Substitutions in a nanobody against a Chloroflexota lipoyl-binding domain-containing protein

The target is a lipoyl-binding domain-containing protein from Chloroflexota.

Target sequence: MRGKQYQITVEDEREKRLRAAAGGGVAEGGEFNLKAPMPGLVVAIPVSEGQEIKKGQVLIILESMKMQNELKSPKDGIAERIRVKAGESVEQKQALLSVK

Starting nanobody, numbered sequentially along the chain: QVQLVESGGGLVQAGGSLRLACIASGRTSSINSMAWFRQAPGKEREFVAAISWSDGSTYYGESVKGRFTISRDNAKNTVYLQMNRLKPEDTAVYFCAALVGSTLPVDRPLYYGFWGQGTQVTVSS

Folding the sequences together gives this model.
């Protein structure tokens, strides 16, 4: 049905914009610093300090304007410096965590 | 922030019943939904049931629909899972979870920010 197709397409475009807004590029030397791409509520943080991370793995669920946004890692690495907790409100560009 | 404590687990014969409870404490005003998930050894967490805080809507996993009932205590931050006609396949650790964001979808564990320690349910044949 066309509604399911449209839903998938919209989420793909949002995911691309979120990825671009959340971190830009990965710095030389491999560290990725995740920042909030928009103001919102931290719904969940499904990773732990020191955890091994795969490219594409969800790091934080951020809710903005009643939409849940999955913020994903662009690289393999180790989750570090988790600076926020579930239930906390964050501002645009606020540092959330790093993947080294 | 939010602490969840499960109770009511135990050993029961196939065909029997158990009632699980989950008491939420702390900053519970932020909760929008509560749910039960279960995990059998070597398997991923499976959605069991959820209840919305705002309108009391209930949701069930296909494997438990018609046998399990989720409910909420109006006076307390407590949800219950009534489990009837239990089968050996229902054997698992049952976890209570709370969601603080607007709820869609309620059946994905990734979206739940708070979890209890779990309570064991064992159904013997």
């Amino acid at each position: 049905m066309r509604g399911k197709q449209y839903q998938i397409t919209v989420e793909d475009e949002r995911e691309k914009r979120l990825r671009a807004a959340a971190g830009g590029g990965v710095a030389e030397g491999g560290e990725f610093n995740l920042k909030a791409p928009m103001p919102g509520l931290v719904v969940a943080i499904p990773v732990s300090e020191g955890q091994e991370i795969k490219k594409g793995q969800v790091l934080i669920i951020l809710e903005s304007m009643k939409m849940q946004n999955e913020l994903k890692s662009p690289k393999d690495g180790i989750a570090e410096r988790i600076r926020v907790k579930a239930g906390e409100s964050v501002e645009q560009k606020q540092a959330l965590l790093s993947v080294k | 922030q939010v602490q969840l404590v499960e109770s009511g687990g135990g050993l029961v014969q196939a065909g029997g019943s158990l009632r699980l409870a989950c008491i939420a404490s702390g900053r519970t005003s932020s909760i929008n939904s509560m749910a039960w998930f279960r995990q059998a050894p070597g398997k991923e967490r499976e959605f069991v049931a959820a209840i919305s805080w705002s309108d009391g809507s209930t949701y069930y996993g296909e494997s438990v629909k018609g046998r399990f009932t989720i409910s909420r205590d109006n006076a307390k931050n407590t949800v219950y899972l009534q489990m009837n006609r239990l089968k050996p396949e229902d054997t698992a650790v049952y976890f209570c979870a709370a969601l603080v964001g607007s709820t869609l979808p309620v059946d994905r564990p990734l979206y739940y920010g708070f979890w209890g320690q779990g309570t064991q349910v064992t159904v013997s044949s």

Every structure and effect described here was computed by a model, and none was measured.

1. L104V+Y111A made the starting nanobody, the first template, much less likely to bind by the model, with no reliable pose. In the binder's CDR3, Leu104 had no steady contact, but Tyr111 had packed on target Ile61 and Gln68 and hydrogen-bonded to Glu70. Losing that ring and hydroxyl was the likelier cause.

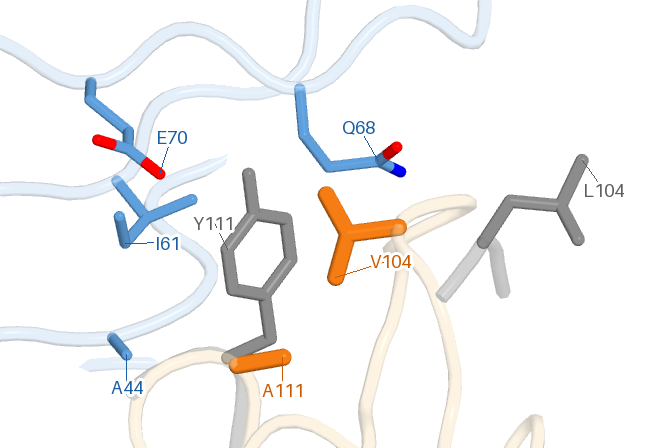
Y111A+L104V overlaid on the template's pose near target Ile61, Gln68 and Glu70, with old side chains gray, new ones orange and target residues blue. The close-ups each come from a single predicted structure, whose polar contacts are dashed; the text counts only contacts that most of the models share.

2. With P109E+L110R, the predicted chance of binding fell sharply and the model could not place the nanobody with confidence. Binder Pro109 had made no lasting contact, while Leu110 had rested on target Pro46, Val58 and Ile61. A charged arginine may have suited that hydrophobic patch poorly.

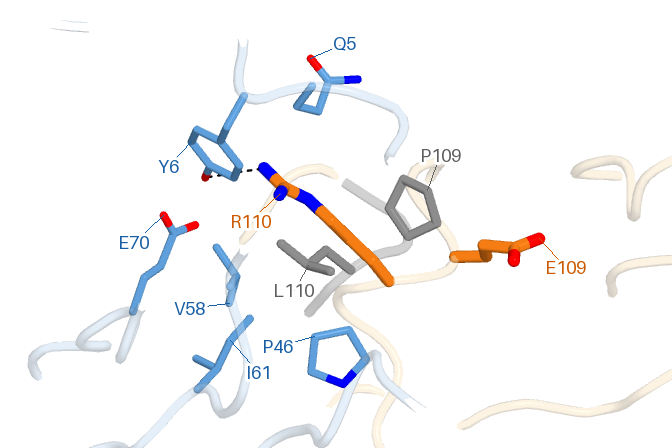
L110R+P109E with target Pro46, Val58, Ile61 and Glu70.

3. L104K+D107Y was more likely to bind, by the model, and became the template. Neither CDR3 position touched the target steadily before or after, so the contacts did not explain the gain.

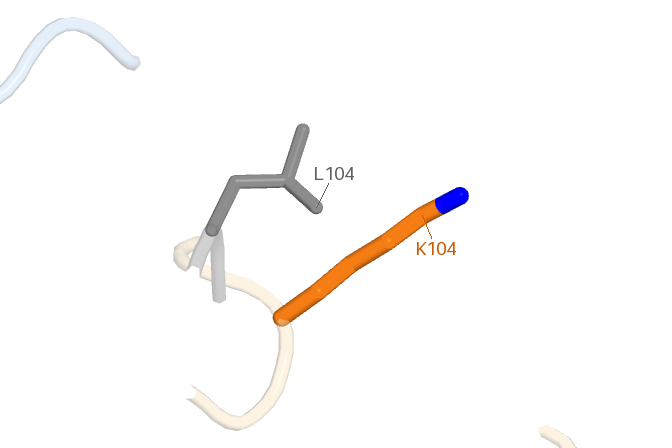
L104K, with no target residue close enough to be drawn.

4. The model rated G113W+F114I far less likely to bind and found no dependable pose. Binder Gly113 had grazed target Val43, Ala44 and Ala86, and Phe114 had packed on Ala86. Tryptophan may have been too large for the gap, and isoleucine could not supply the same flat ring.

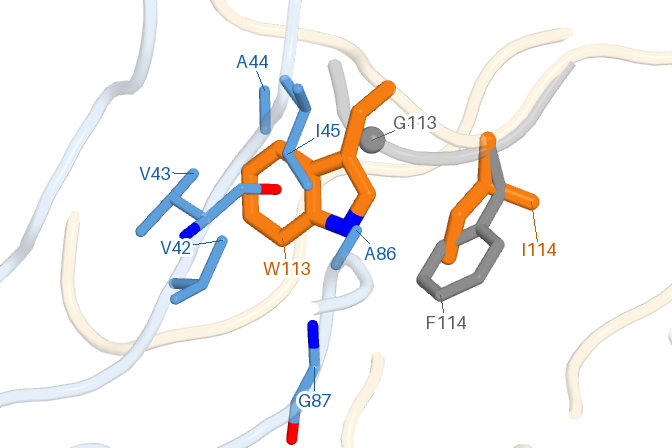
G113W+F114I overlaid on the template's pose near target Val43, Ala44 and Ala86.

5. V100T+G101H+L110F greatly lowered the modelled likelihood of binding and left the pose uncertain. Binder Val100 had leaned on target Val43, Gly101 had brushed Leu41 and Glu63, and Leu110 had covered Pro46 and Val58. Either a hydroxyl at a hydrophobic contact or the two added rings could have been responsible.

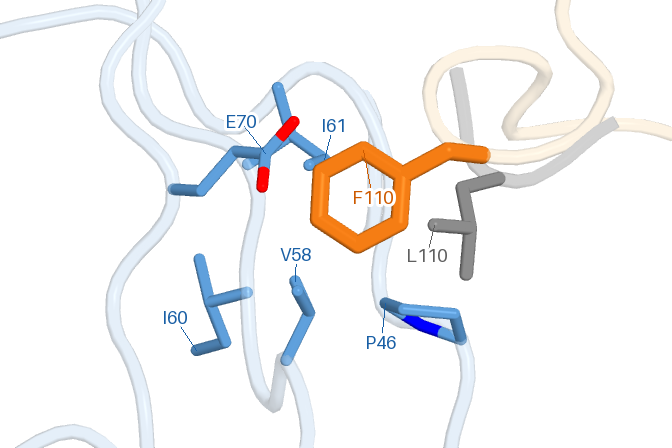
L110F overlaid on the template's pose near target Pro46, Val58 and Ile61.

6. G101R+R108I was also much less likely to bind, by the model, and had no trustworthy placement. Isoleucine could not keep the salt bridge from binder Arg108 to target Glu70, and a long side chain at 101 may have crowded the space beside target Leu41 and Glu63.

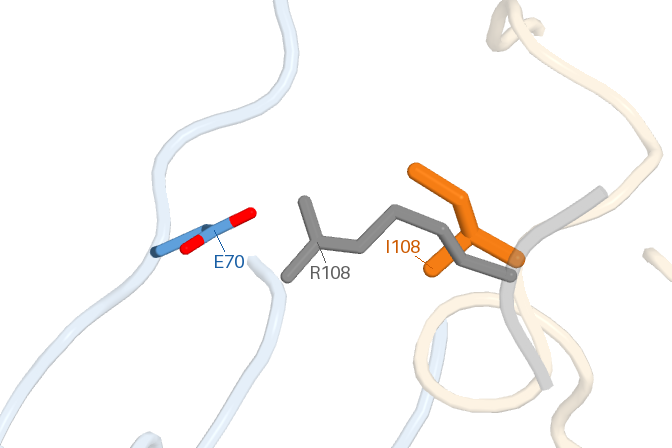
R108I overlaid on the template's pose near target Glu70.

7. For G101E+L110V+Y111D+Y112G, binding was predicted to be far less likely, and no clear pose emerged. The substitutions shortened binder Leu110 and removed two rings: Tyr111, which had lain on target Ile61, Gln68 and Glu70, and Tyr112, which had skimmed Ala44. The new acids may also have been repelled by target Glu63 and Glu70.

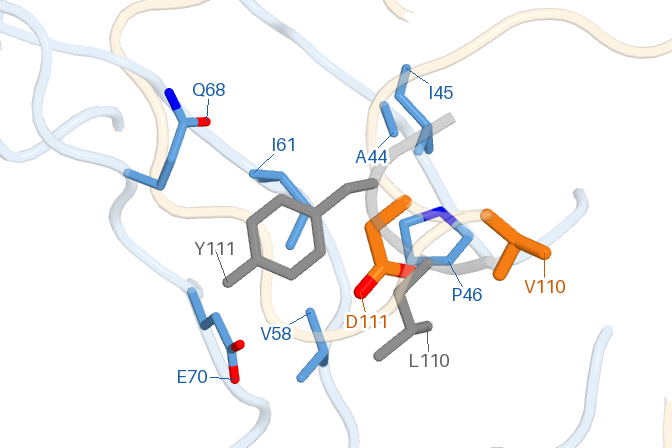
Y111D+L110V overlaid on the template's pose near target Pro46, Val58, Ile61, Gln68 and Glu70.

8. L99R+S102L+P105N raised the predicted likelihood of binding and was carried forward. Binder Leu99 had only grazed target Val43, whereas Arg99 hydrogen-bonded to Gln68. Leu102 gave up serine's side-chain bond to Glu63, but kept the backbone bond, added another to Gln68 and packed on Glu63 and Lys66. Asn105 lightly touched Gln68, where proline had made no steady contact.

   Elsewhere, binder Val100 gained packing on target Leu41 and Gly87, and Lys104 bonded to the backbone of Lys66. The loop seemed to have settled more closely, though no single substitution could take the credit.

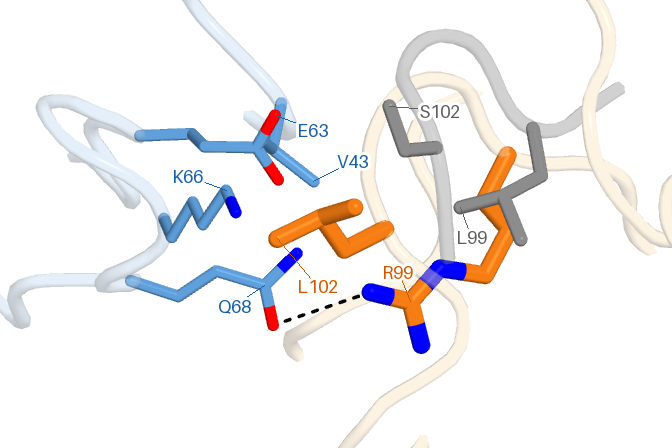
S102L+L99R with target Val43, Glu63, Lys66 and Gln68.

9. By the model, G101A+L110I was much less likely to bind. Binder Ala101 packed on target Val43, and Ile110 added Ile61 to leucine's contacts with Pro46 and Val58. However, binder Leu102 lost its backbone hydrogen bond to Gln68, suggesting that even a methyl group at 101 could displace the neighbouring backbone.

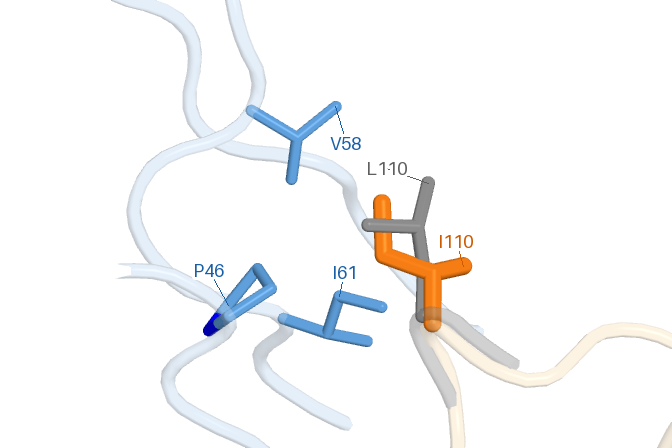
L110I with target Pro46, Val58 and Ile61.

10. L110M+G113P left the nanobody far less likely to bind in the prediction, without a convincing pose. Methionine kept binder position 110 hydrophobic, as target Pro46 and Val58 would seem to require. Proline's rigid ring at 113, beside target Val43 and Ala86, was the more plausible problem, though the two were not separated.

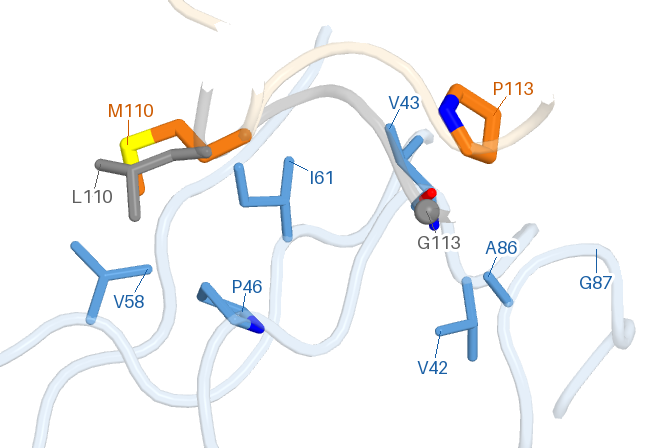
L110M+G113P with target Val43, Pro46, Val58, Ile61 and Ala86.

11. L102S+K104Y was less likely to bind, by the model. Binder Ser102 kept both backbone bonds and regained its side-chain bond to target Glu63, but leucine's packing on Glu63 and Lys66 disappeared. Tyr104 packed on Gln68 instead of bonding to the Lys66 backbone. The new contacts apparently did not repay the loss of both links to Lys66.

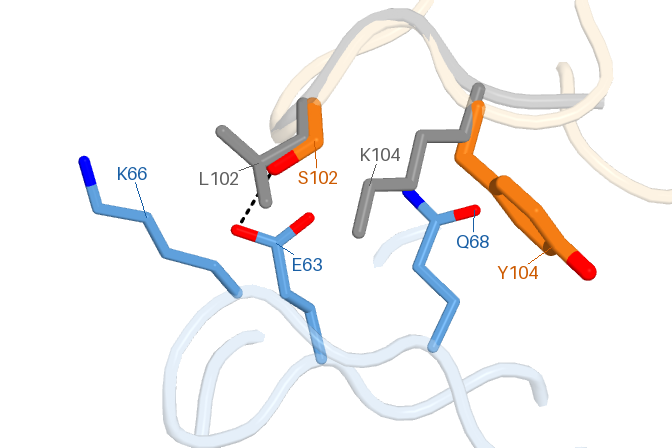
L102S+K104Y with target Glu63, Lys66 and Gln68.

12. The modelled chance of binding dropped steeply with G101D+L102Y+R108Q+F114I, and the pose was unresolved. The design put an acid near target Glu63, enlarged binder residue 102, removed the charge that paired with Glu70 and took the ring off Ala86. Any of these could have contributed.

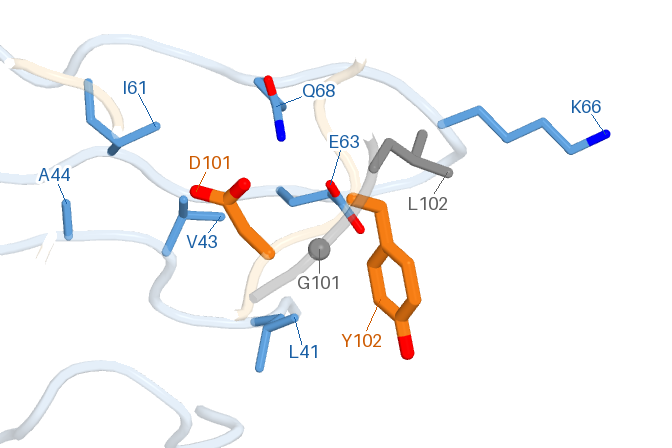
L102Y+G101D overlaid on the template's pose near target Leu41, Glu63, Lys66 and Gln68.

13. G101L+L102R+K104I+L110M came out much less likely to bind, and the model gave no firm placement. Isoleucine could not reproduce the side-chain bond from binder Lys104 to the target Lys66 backbone. Added bulk at 101 and 102 may also have disturbed the backbone bonds to Glu63 and Gln68.

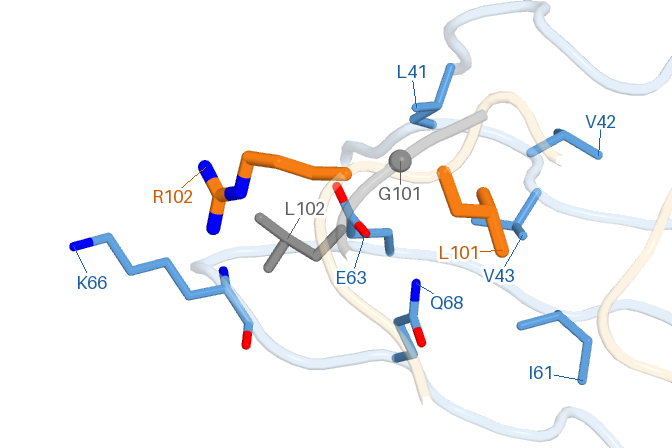
L102R+G101L overlaid on the template's pose near target Leu41, Glu63, Lys66 and Gln68.

14. R99H+L102V+G113Q was predicted to be far less likely to bind and lacked a reliable pose. Shorter side chains may have fallen short of target Gln68 at binder position 99, and of Glu63 and Lys66 at 102. Glutamine also added polar bulk beside target Val43, Ala44 and Ala86.

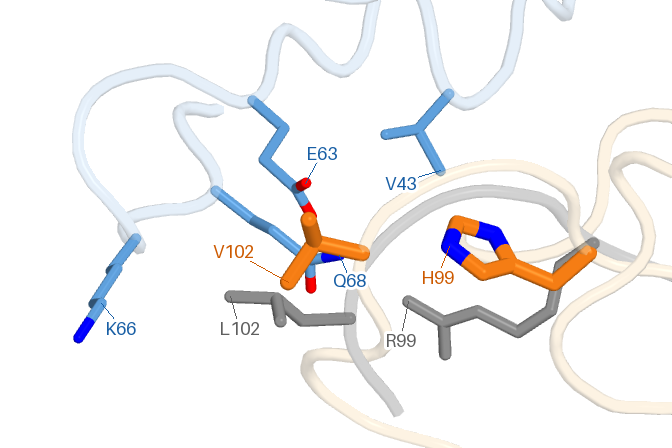
L102V+R99H overlaid on the template's pose near target Val43, Glu63, Lys66 and Gln68.

15. S33A+P109E+L110I+G113A was more likely to bind, by the model, and became the template. Binder Ile110 reached target Ile61 as well as Pro46 and Val58, and Ala113 turned glycine's glancing contact into packing on Ala44, although Val100 lost Gly87. Positions 33, in CDR1, and 109 made no steady contact before or after.

    A snugger hydrophobic fit plausibly explained the gain. Because L110I and P109E were tolerated here, suspicion fell more heavily on G101A in design 9 and L110R in design 2.

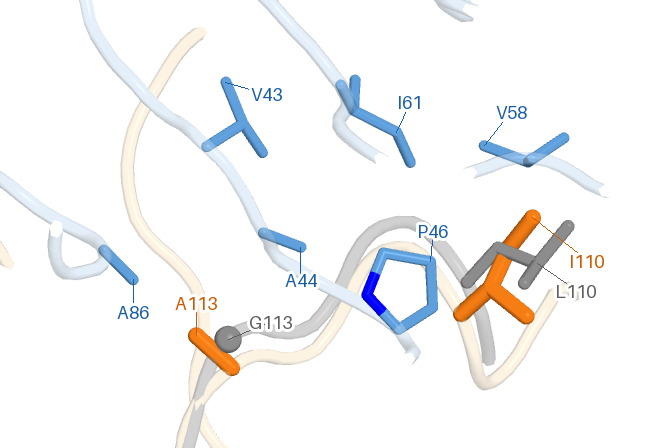
L110I+G113A with target Ala44, Pro46, Val58 and Ile61.

16. With G101N+L102R, the model judged binding much less likely. Binder Asn101 packed on target Val43 and Gln68 and hydrogen-bonded to Gln68, which Thr103 now touched too. But Arg102 merely brushed Glu63, losing both backbone bonds, while Lys104 lost its bond to Lys66 and Tyr111 its packing on Glu70. New contacts at 101 again seemed to come at the neighbours' expense.

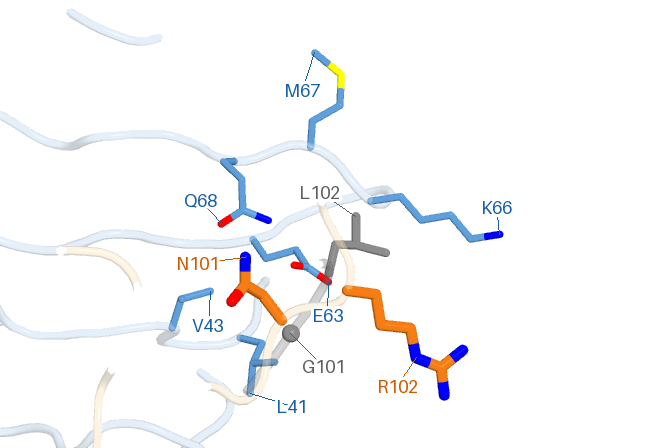
L102R+G101N with target Val43, Glu63, Lys66 and Gln68.

17. L102K+Y111F+A113V sharply reduced the predicted likelihood of binding, leaving no credible pose. Phenylalanine lacked the hydroxyl that binder Tyr111 had offered target Glu70, and valine may have overfilled the space against Ala44. Lysine at 102 also brought a positive charge near target Lys66.

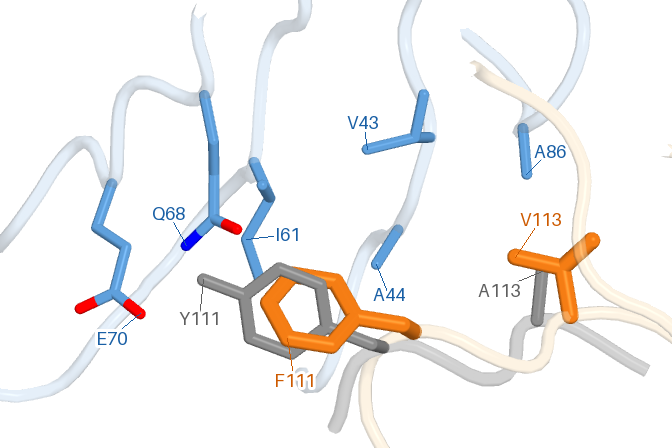
Y111F+A113V overlaid on the template's pose near target Ala44, Ile61, Gln68 and Glu70.

18. L102K+K104T+I110R was far less likely to bind, by the model. Binder Lys102 kept the backbone bonds and packed on target Glu63, but not Lys66, and Thr104 bonded to Gln68 instead of Lys66. Arg110 still lay on Pro46, Val58 and Ile61 and added a salt bridge to Glu70. Losing the Lys66 contacts, or placing a charge on the hydrophobic patch, may have outweighed that bridge.

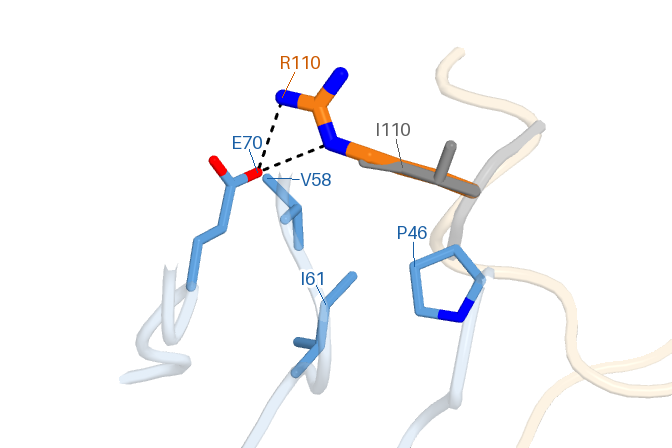
I110R with target Pro46, Val58, Ile61 and Glu70.

The best overall was design 15, which carried S33A+L99R+S102L+L104K+P105N+D107Y+P109E+L110I+G113A. The model found it far more likely to bind than the starting nanobody and was confident of its interface.

Final sequence: QVQLVESGGGLVQAGGSLRLACIASGRTSSINAMAWFRQAPGKEREFVAAISWSDGSTYYGESVKGRFTISRDNAKNTVYLQMNRLKPEDTAVYFCAARVGLTKNVYREIYYAFWGQGTQVTVSS

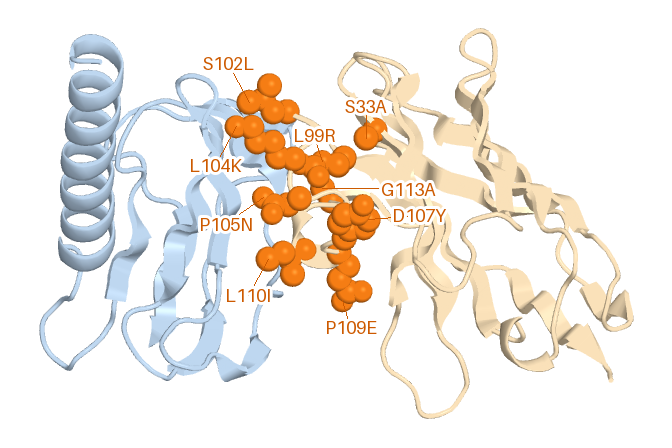
The final complex, with the target pale blue, the binder pale orange and side chains that differ from the start as orange spheres.

For this target, the predictions favored a CDR3 with closely fitting hydrophobic side chains: Val100 on target Val43, Ile110 on Pro46, Val58 and Ile61, and a small Ala113 on Ala44. Beside these, target Glu70 took a salt bridge from binder Arg108 and a hydrogen bond from Tyr111, whose ring also covered Ile61 and Gln68. Binder Leu102 packed on target Glu63 and Lys66 and bonded through its backbone to Glu63 and Gln68, while Lys104 reached the Lys66 backbone.

The predictions disfavored designs that replaced binder Gly101, Arg108, Tyr111 or Phe114, went larger than alanine at 113, put arginine at 110 or gave up the contacts with target Lys66. Since substitutions always came in groups, these preferences are inferences, with keeping glycine at 101 among the best supported.